# Editing an antibody against an archaeal nucleotidyltransferase domain

The target is a nucleotidyltransferase domain-containing protein from a Candidatus Woesearchaeota archaeon. Its site combines helices and loops, with hydrophobic side chains among charged and polar ones.

Target sequence: MKSLPKLGQEEYIKSSQDKETKRWSIGLNRNNPQIMQLKKIDNLRLIYESNLADYLEEKFAETTIILFGSYSRGEDIINSDIDIAIIGRKDKLIDLSSYENILERKININCYDSLKNINKHLKENLFNGILLAGGFEI

Starting antibody Fv: VH: EVQLVQSGAEVKKPGSSVKVSCKASGGTFSRVRINWVRQAPGQGLEWMGGIIPSAGRTNYAQKFQGRVTITADESTSTAYMELSSLRSEDTAVYFCARTDISGGELKEIWGQGTMVTVSS VL: QSVLTQPPSASGTPGLRVTISCSGSSSKVDIPGFNWYQHLPGTAPKLLIHSYNKRSSGVPDRFSGSKSGTSASLAISGLQSEDEADYYCAALDKSDRVRVFGGGTKLTVL

Computed backbone of the complex, before any changes:
């Protein structure tokens, strides 16, 4: 049995210290493509472990739910949001504060009645995302 | 019922390191965040850093970056905080806290605290 | 690093309501995970309120939280002598995901 490597190793993180203030800076090492894939997997794990995916499916029953944007691609930076698309219904306010606390990020819910009303650029972003529930009818 | 049991009090010399453990009894580190918070004598609470053990993700307060290392072992349900290059101002009670990251209702429990005294 | 400002002390009369404020010192702070803790000296802190206004399990409903802009408030109604404690707010600085505690408020019940 093998487990996935955990983030936090030197090759996944760049760090440096400001010589004058002695402050540390940490950023993602974007030069290693495997780092993005491993971070994508860890991000997805947190979406399920927090029960955010189940919560969204409960609140938006019988819709297509997509995780998209930088978080879905493992390209997120420290202050990146979590972007969610809901296909098949109008805007609905739901309480996300506990999940934002757990995941330490703002969660944006974007509702669309259908894919027909979505511009090509956004539609490409959605198709490059991760399907959490439902599916596409092409 | 999950309880957090921390290692015992320590007396350390300046320049040395301390490693405090925090073991969950009656539960696991599945779907949790572990945070480390200290309180120096006469001072308020100060967050040091934390870890999500399932993802191995850590973050640290800038003040402790470079001196603190937080790790966790899911198989033993134990988290560790190591603070290096100790100074007298690091004298404090060190707490671990476990937050359930399964959404809906946030549950958090705290260990009993570990007194670390740094004196020459 | 962001600073959370609390009054250093507060007092209240048994049976009445007291409010403890907490505010960020920087307009760039977005604090989605605002929490309140009760701390009795010699014990571990206890989470009272998480996510601005959600009571932790087992916390009496006379404890409540609210937010206004980048500020938060803890209110204790029906004040009791056992409510005398130190109270801390805590929040996440979203820009660097550092957690900060306020300086604490010592509540005296008179």
């Amino acid at each position: 049995m093998k487990s996935l490597p955990k983030l936090g190793q030197e090759e996944y993180i760049k760090s440096s210290q400001d010589k004058e203030t002695k402050r540390w800076s940490i950023g993602l090492n974007r030069n290693n493509p495997q780092i993005m894939q491993l971070k994508k997997i860890d991000n997805l794990r947190l979406i399920y472990e927090s029960n955010l995916a189940d919560y969204l499916e409960e609140k938006f029953a019988e819709t297509t739910i997509i995780l998209f944007g930088s978080y879905s691609r493992g390209e997120d930076i420290i202050n990146s949001d979590i972007d969610i698309a809901i296909i098949g219904r109008k805007d609905k306010l739901i309480d996300l504060s506990s999940y934002e606390n757990i995941l330490e990020r703002k969660i944006n819910i974007n509702c669309y009645d259908s894919l027909k009303n979505i511009n090509k650029h956004l539609k490409e972003n959605l198709f490059n995302g991760i399907l959490l529930a439902g599916g596409f009818e092409i | 019922e999950v309880q957090l049991v921390q290692s015992g009090a320590e007396v350390k010399k300046p320049g040395s390191s301390v490693k405090v453990s925090c073991k969950a009894s009656g539960g696991t580190f599945s779907r949790v965040r572990i945070n480390w918070v200290r309180q120096a004598p006469g001072q308020g609470l100060e967050w040091m850093g934390g870890i999500i053990p399932s993802a191995g993700r850590t973050n640290y307060a800038q003040k402790f970056q470079g001196r603190v290392t937080i790790t966790a072992d899911e198989s033993t349900s134990t988290a560790y905080m190591e603070l290096s290059s100790l100074r007298s101002e690091d004298t404090a009670v060190y707490f671990c806290a476990r937050t359930d990251i399964s959404g809906g209702e946030l549950k958090e429990i705290w260990g009993q605290g570990t007194m670390v005294t740094v004196s020459s | 690093q962001s600073v959370l400002t609390q009054p250093p002390s507060a007092s209240g009369t048994p049976g009445l309501r007291v409010t403890i404020s907490c505010s960020g010192s920087s307009s760039k702070v977005d604090i989605p995970g605002f929490n309140w803790y009760q701390h009795l000296p010699g014990t571990a802190p206890k989470l009272l309120i998480h996510s601005y206004n959600k009571r932790s399990s087992g916390v009496p409903d006379r404890f409540s939280g609210s937010k206004s802009g980048t500020s938060a408030s803890l209110a204790i109604s029906g004040l009791q002598s056992e409510d005398e404690a130190d109270y801390y707010c805590a929040a996440l600085d979203k820009s660097d995901r550092v957690r900060v505690f306020g300086g604490g408020t010592k509540l005296t019940v008179l």

HC and LC mark the binder's heavy and light chains, each numbered sequentially; residues without a chain label belong to the target. All structures and binding outcomes here are computed, and none has been checked by experiment. Each mutant is compared with the parent, the best design so far.

## HC R33→K/HC I52→F/HC S54→T

True or false: these CDR-H1 and CDR-H2 edits would cost the binder some of its binding.

Prediction: False; it gains a great deal and becomes the parent. HC K33 keeps the salt bridge to E104 but gives up arginine's hydrogen bond to the I102 backbone. HC F52 sets a larger hydrophobic surface against L46. HC T54 trades a hydrogen bond to E49 for packing on R45 and E49, retaining backbone bonds to K6 and R45. Better packing may explain the gain, though no edit is isolated.

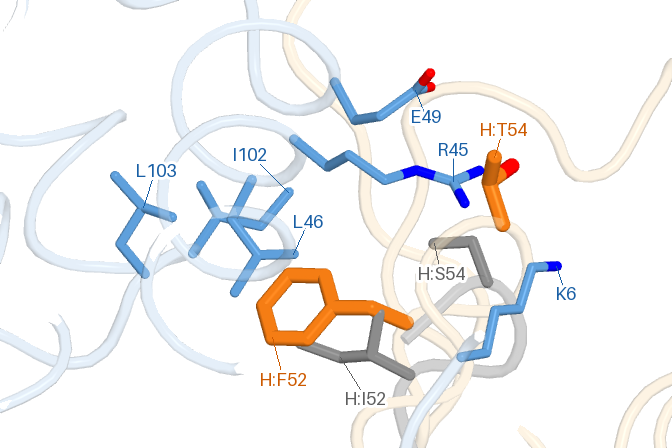
HC S54→T and HC I52→F near R45, L46 and E49, with old side chains gray, new ones orange and target residues blue. These views use one predicted model apiece and draw its polar contacts as dashes; some don't hold up in repeat predictions, and the text doesn't count them.

## HC A55→W/HC R57→F/HC E105→R

Does this CDR-H2 and CDR-H3 mutant outperform the parent at binding?

Prediction: No, they perform about alike, and the parent stays. The antibody adopts a different pose. HC W55 leaves L46 for L38, K39 and D42, while HC F57 exchanges a hydrogen bond to N43 for packing on K39, D76, I77 and I78. HC 105 makes no lasting contact either way. The new aromatic contacts apparently only offset what is lost.

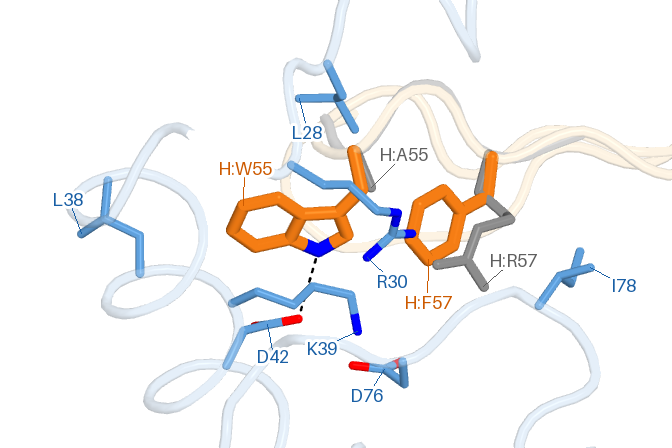
HC R57→F and HC A55→W near K39, D42 and I78, with the old binder overlaid on the new pose.

## HC G56→L/LC N35→L/LC R97→S

Answer with up, down, or flat: how does this mutant affect binding?

Prediction: Down, sharply. HC L56 packs on K6, but nearby HC T54 loses both backbone bonds, perhaps because CDR-H2 needs glycine's flexibility. LC L35 cannot hydrogen-bond to N101 as asparagine does. LC S97 bonds to the I78 backbone but no longer packs on N79.

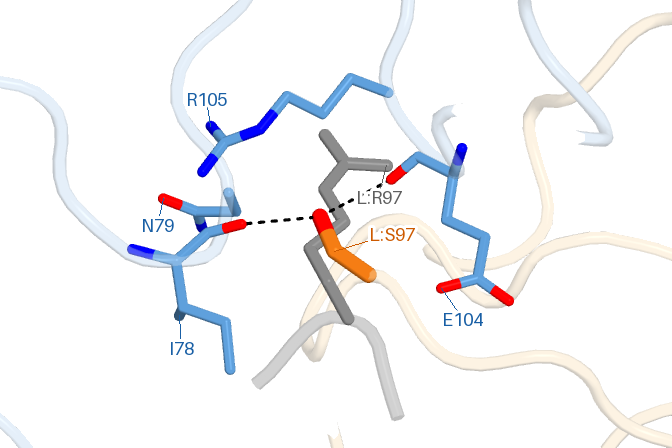
LC R97→S near I78 and N79.

## HC R31→V/HC I101→D/LC L92→R

True or false: this mutant would lose binding relative to the parent.

Prediction: True, by a wide margin. No reliable pose emerges. In the parent, HC R31 packs on E49 and bonds to N51, HC I101 rests on I102, and LC L92 lies against E104. Burying aspartate beside hydrophobic I102 is plausibly costly, but any of the edits could be responsible.

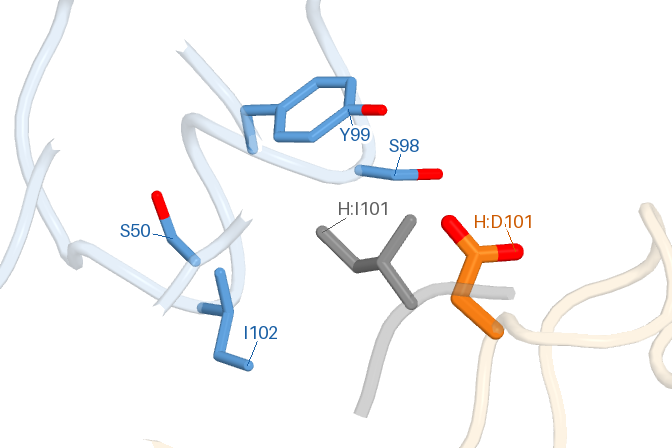
HC I101→D near Y99 and I102, with the mutant overlaid on the parent's pose.

## HC R57→K

Does this CDR-H2 mutant outperform the parent at binding?

Prediction: No, it underperforms. Lysine packs on L46 but drops arginine's hydrogen bond to N43. The pose shifts, and HC T54 loses its backbone bonds to K6 and R45. Charge alone seems insufficient: this pose may depend on arginine's reach and multiple hydrogen-bond donors.

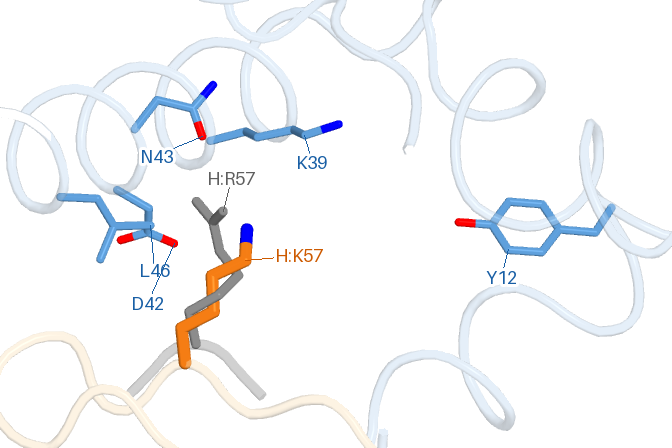
HC R57→K near N43 and L46.

## HC T58→E/HC I101→L/HC G104→H/LC P32→E

Up, down, or flat: how do these edits affect binding?

Prediction: Down. HC E58 packs on K6, and HC L101 extends from I102 to S98 and Y99. HC H104 replaces a backbone bond to S98 with contacts to Y55, E58 and Y99. However, LC E32 abandons proline's packing on E100, possibly through repulsion between the acids. Added contacts do not guarantee a better interface.

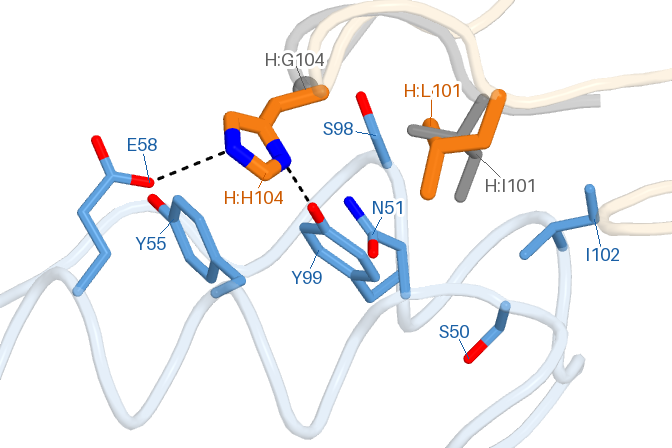
HC I101→L and HC G104→H near Y55, Y99 and I102.

## LC K54→R

True or false: this CDR-L2 edit would weaken binding.

Prediction: True, binding declines. Both lysine and arginine form a salt bridge with D95, so the contacts do not explain the difference.

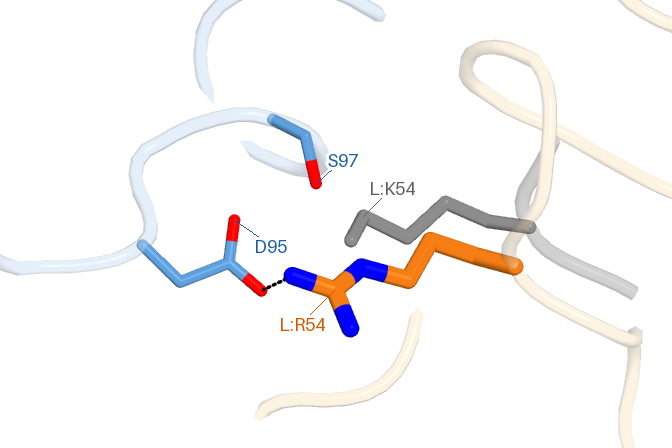
LC K54→R near D95 and S97.

## HC T99→S/HC L106→A/LC S51→Y/LC L92→S

Does this mutant bind better than the parent?

Prediction: No, it falls far short. The model finds no convincing pose. HC T99 has no lasting contact in the parent, but HC L106 covers S98, N101 and I102, and LC L92 packs on E104. Shrinking both leucines probably removes useful packing, while tyrosine at LC 51 may crowd S97 and N101.

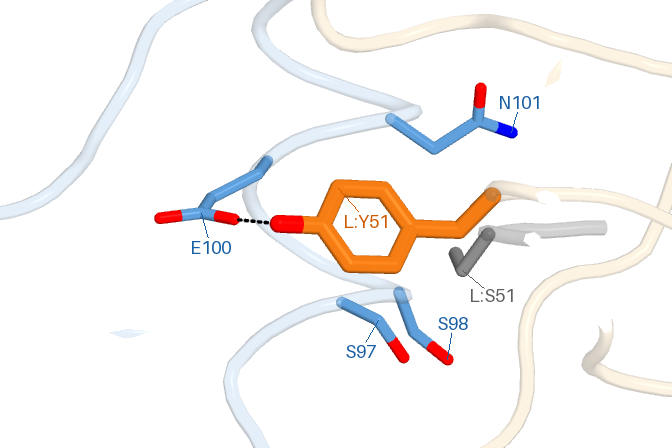
LC S51→Y near S97 and N101.

## HC R31→N/HC A55→W/LC S95→T

Is binding up, down, or flat for this mutant?

Prediction: Down, steeply. HC N31 still packs on E49 but loses the hydrogen bond to N51. HC W55 lies on R45 instead of L46, and HC T54 loses its bond to R45. LC 95 remains marginal, near I78. Since tryptophan at HC 55 also appears in a mutant that matches the parent, shortening HC R31 is a reasonable suspect.

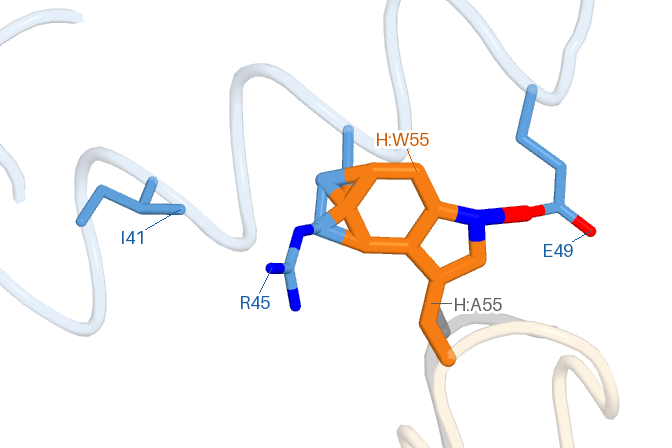
HC A55→W near R45 and E49, with the old binder overlaid on the new pose.

## LC S51→Q

True or false: this CDR-L2 edit would cost the binder some binding.

Prediction: True, and the loss is large. Glutamine still packs on S97 but lacks serine's hydrogen bond to N101. Across the interface, HC T54 loses its bond to K6. A longer side chain may fit poorly against this helix and disturb how the antibody sits.

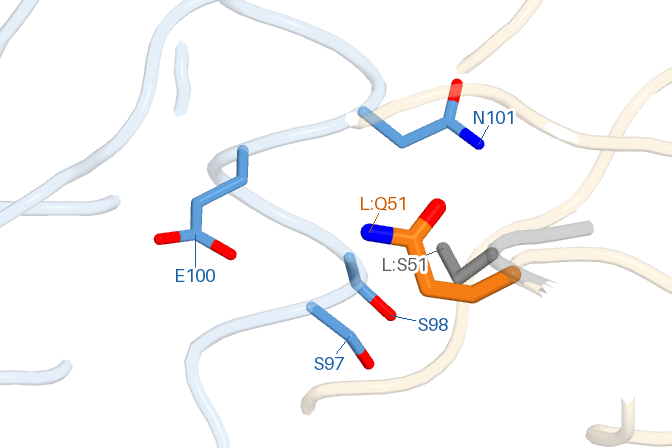
LC S51→Q near S97 and N101.

## HC F52→Q/LC K54→D/LC D96→Y

Does this mutant outperform the parent at binding?

Prediction: No, it does far worse. HC Q52 gives up hydrophobic packing on L46 for a hydrogen bond to E104. LC D54 reverses a charge and forfeits the D95 salt bridge. LC Y96, whose predecessor only grazes I78, packs on E100, E104, R105 and K106. The pose shifts, and these gains apparently cannot replace the lost contacts.

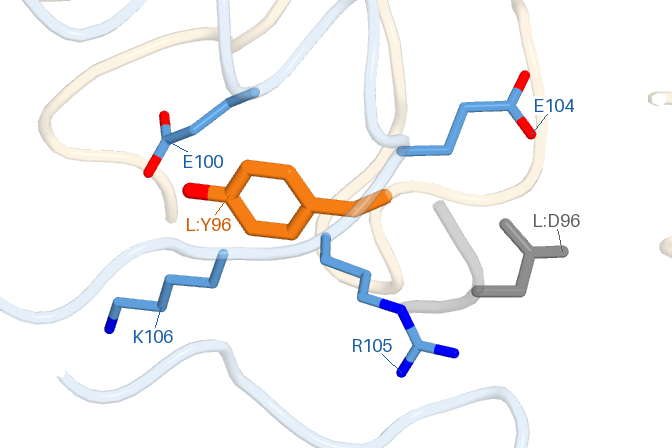
LC D96→Y near E100, E104, R105 and K106, with the old binder overlaid on the new pose.

## HC R31→L/HC L106→D/LC D30→L/LC R99→Y

Answer with up, down, or flat: how does this combination affect binding?

Prediction: Down, heavily. No dependable pose is found. LC D30 has no lasting contact to lose, but the other edits remove the arginine that bonds to N51, the leucine covering I102, and LC R99, which bonds to N101 and pairs with E104. Their separate costs are unknown.

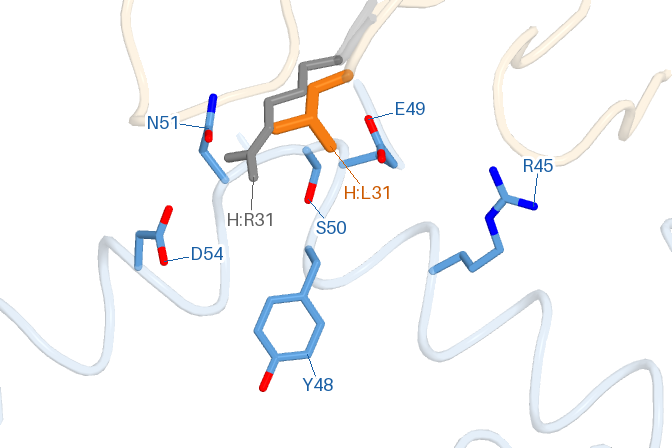
HC R31→L near E49, N51 and D54, with the mutant overlaid on the parent's pose.

## HC I101→V

True or false: this CDR-H3 edit would reduce binding.

Prediction: False; it gains binding and becomes the parent. Valine keeps the I102 contact, adds packing on S98 and Y99, and bonds to N51 through its backbone. Being one carbon smaller, it may let the loop settle closer while staying hydrophobic. LC S51 loses its bond to N101, so that bond appears dispensable.

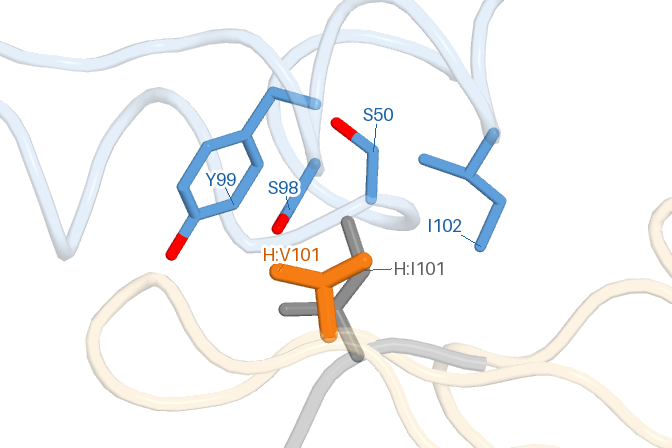
HC I101→V near S98, Y99 and I102.

## HC K33→G/HC G103→E/LC H50→I/LC D96→S

Does this mutant improve on the parent's binding?

Prediction: No, it is much weaker. Glycine at HC 33 removes both packing on I102 and the E104 salt bridge, a likely cost. Framework residue LC I50 gains packing on S97 and S98, while HC 103 and LC 96 remain peripheral. The pose shifts, and HC R31 loses its links to N51 and D54.

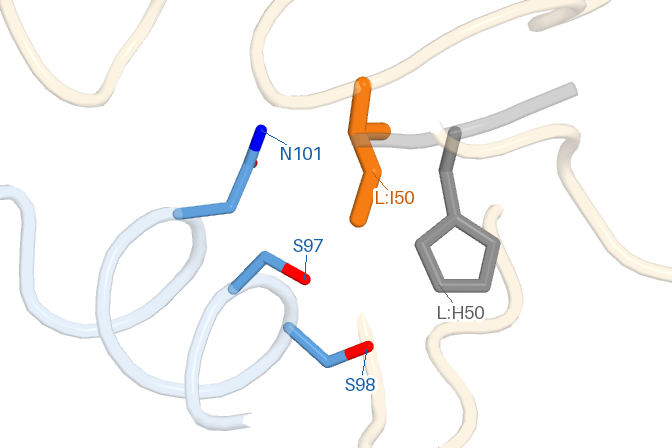
LC H50→I near S97, S98 and N101.

## HC R31→F/HC E105→N/LC L92→H

Up, down, or flat: what happens to binding here?

Prediction: Down, by a lot. HC F31 still packs on E49 but loses arginine's hydrogen bonds to E49 and N51 and its salt bridge with D54. HC 105 still just brushes S98, and LC 92 still packs on E104. That points toward HC 31, where a nonpolar ring faces an acidic, polar patch.

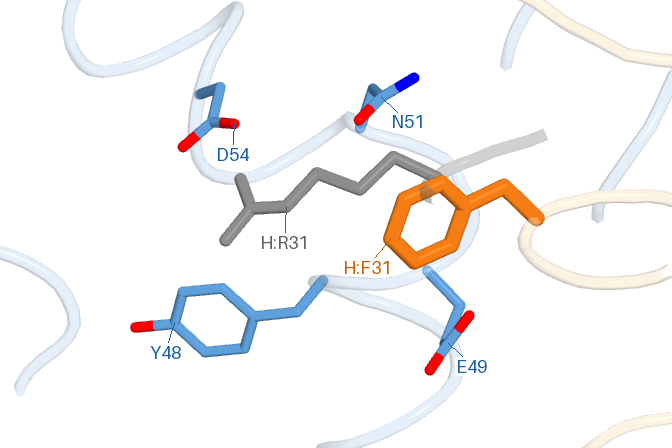
HC R31→F near E49, N51 and D54.

## HC S102→R/LC N35→Y/LC S51→T

True or false: these edits would cost the binder some binding.

Prediction: True, binding drops. HC R102 makes only glancing contact with E49 and S50. LC Y35 turns a hydrogen bond to N101 into packing, and LC T51 presses on S97 and S98. The added bulk may drive the accompanying shift in pose, which separates HC R31 from N51 and D54.

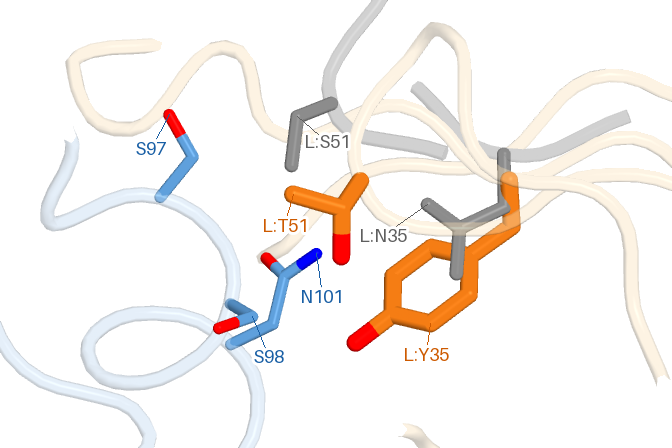
LC S51→T and LC N35→Y near S97, S98 and N101.

## HC D100→E/LC P32→F/LC G33→N/LC K94→R

Does this mutant outperform the parent at binding?

Prediction: Yes, it outperforms and becomes the parent. In CDR-L1, LC F32 packs on R105 and K106, whereas proline touches E100 and N101. LC N33 adds hydrogen bonds to N101 and the S97 backbone, although LC N35 loses its N101 bond. In CDR-L3, LC R94 turns a faint N79 contact into packing and a hydrogen bond, and pairs with D81. HC 100 stays barely in contact with I102. The light-chain edits probably supply the gain, but none is tested alone.

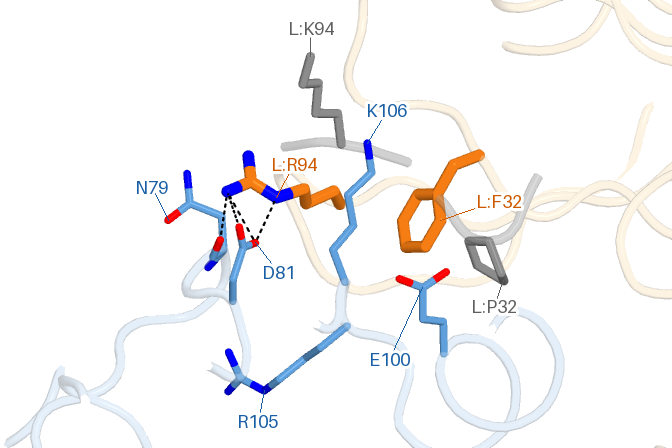
LC P32→F and LC K94→R near N79, D81, R105 and K106, with the old binder overlaid on the new pose.

## What the predictions favor

The best design carries HC R33→K/HC I52→F/HC S54→T/HC D100→E/HC I101→V and LC P32→F/LC G33→N/LC K94→R. Its interface is modelled with confidence, and its predicted binding is far better than the starting antibody's.

Final sequence: VH: EVQLVQSGAEVKKPGSSVKVSCKASGGTFSRVKINWVRQAPGQGLEWMGGIFPTAGRTNYAQKFQGRVTITADESTSTAYMELSSLRSEDTAVYFCARTEVSGGELKEIWGQGTMVTVSS VL: QSVLTQPPSASGTPGLRVTISCSGSSSKVDIFNFNWYQHLPGTAPKLLIHSYNKRSSGVPDRFSGSKSGTSASLAISGLQSEDEADYYCAALDRSDRVRVFGGGTKLTVL

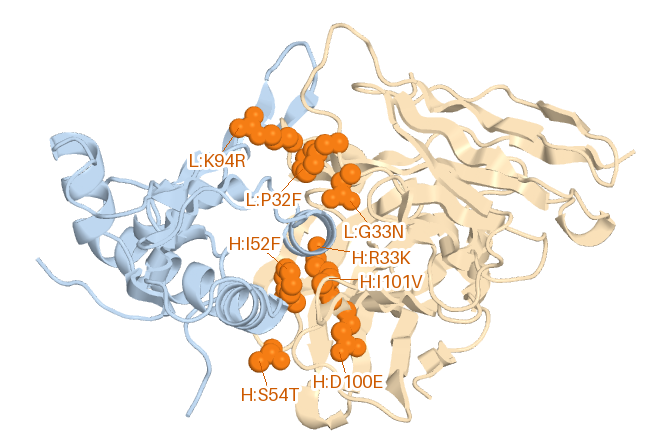
The whole final complex, with the target pale blue, the binder pale orange and side chains that differ from the start as orange spheres.

The predictions favor hydrophobic side chains around I102: HC F52, which also reaches L46 and L103, and a compact HC V101, with HC L106 alongside on S98 and N101. Around these, basic residues meet the target's acids: HC R31 at D54, HC K33 and LC R99 at E104, LC K54 at D95, and LC R94 at D81. Hydrogen-bonding side chains suit the asparagines, with HC R57 at N43 and LC N33 at N101.

The changes to avoid are enlarging LC S51 and swapping lysine for arginine at LC 54, or the reverse at HC 57. Replacing HC R31 or making the hydrophobic positions polar also accompanies weaker predicted binding, though only in combined edits. This target appears to reward close fit and well-placed polar partners more than added bulk.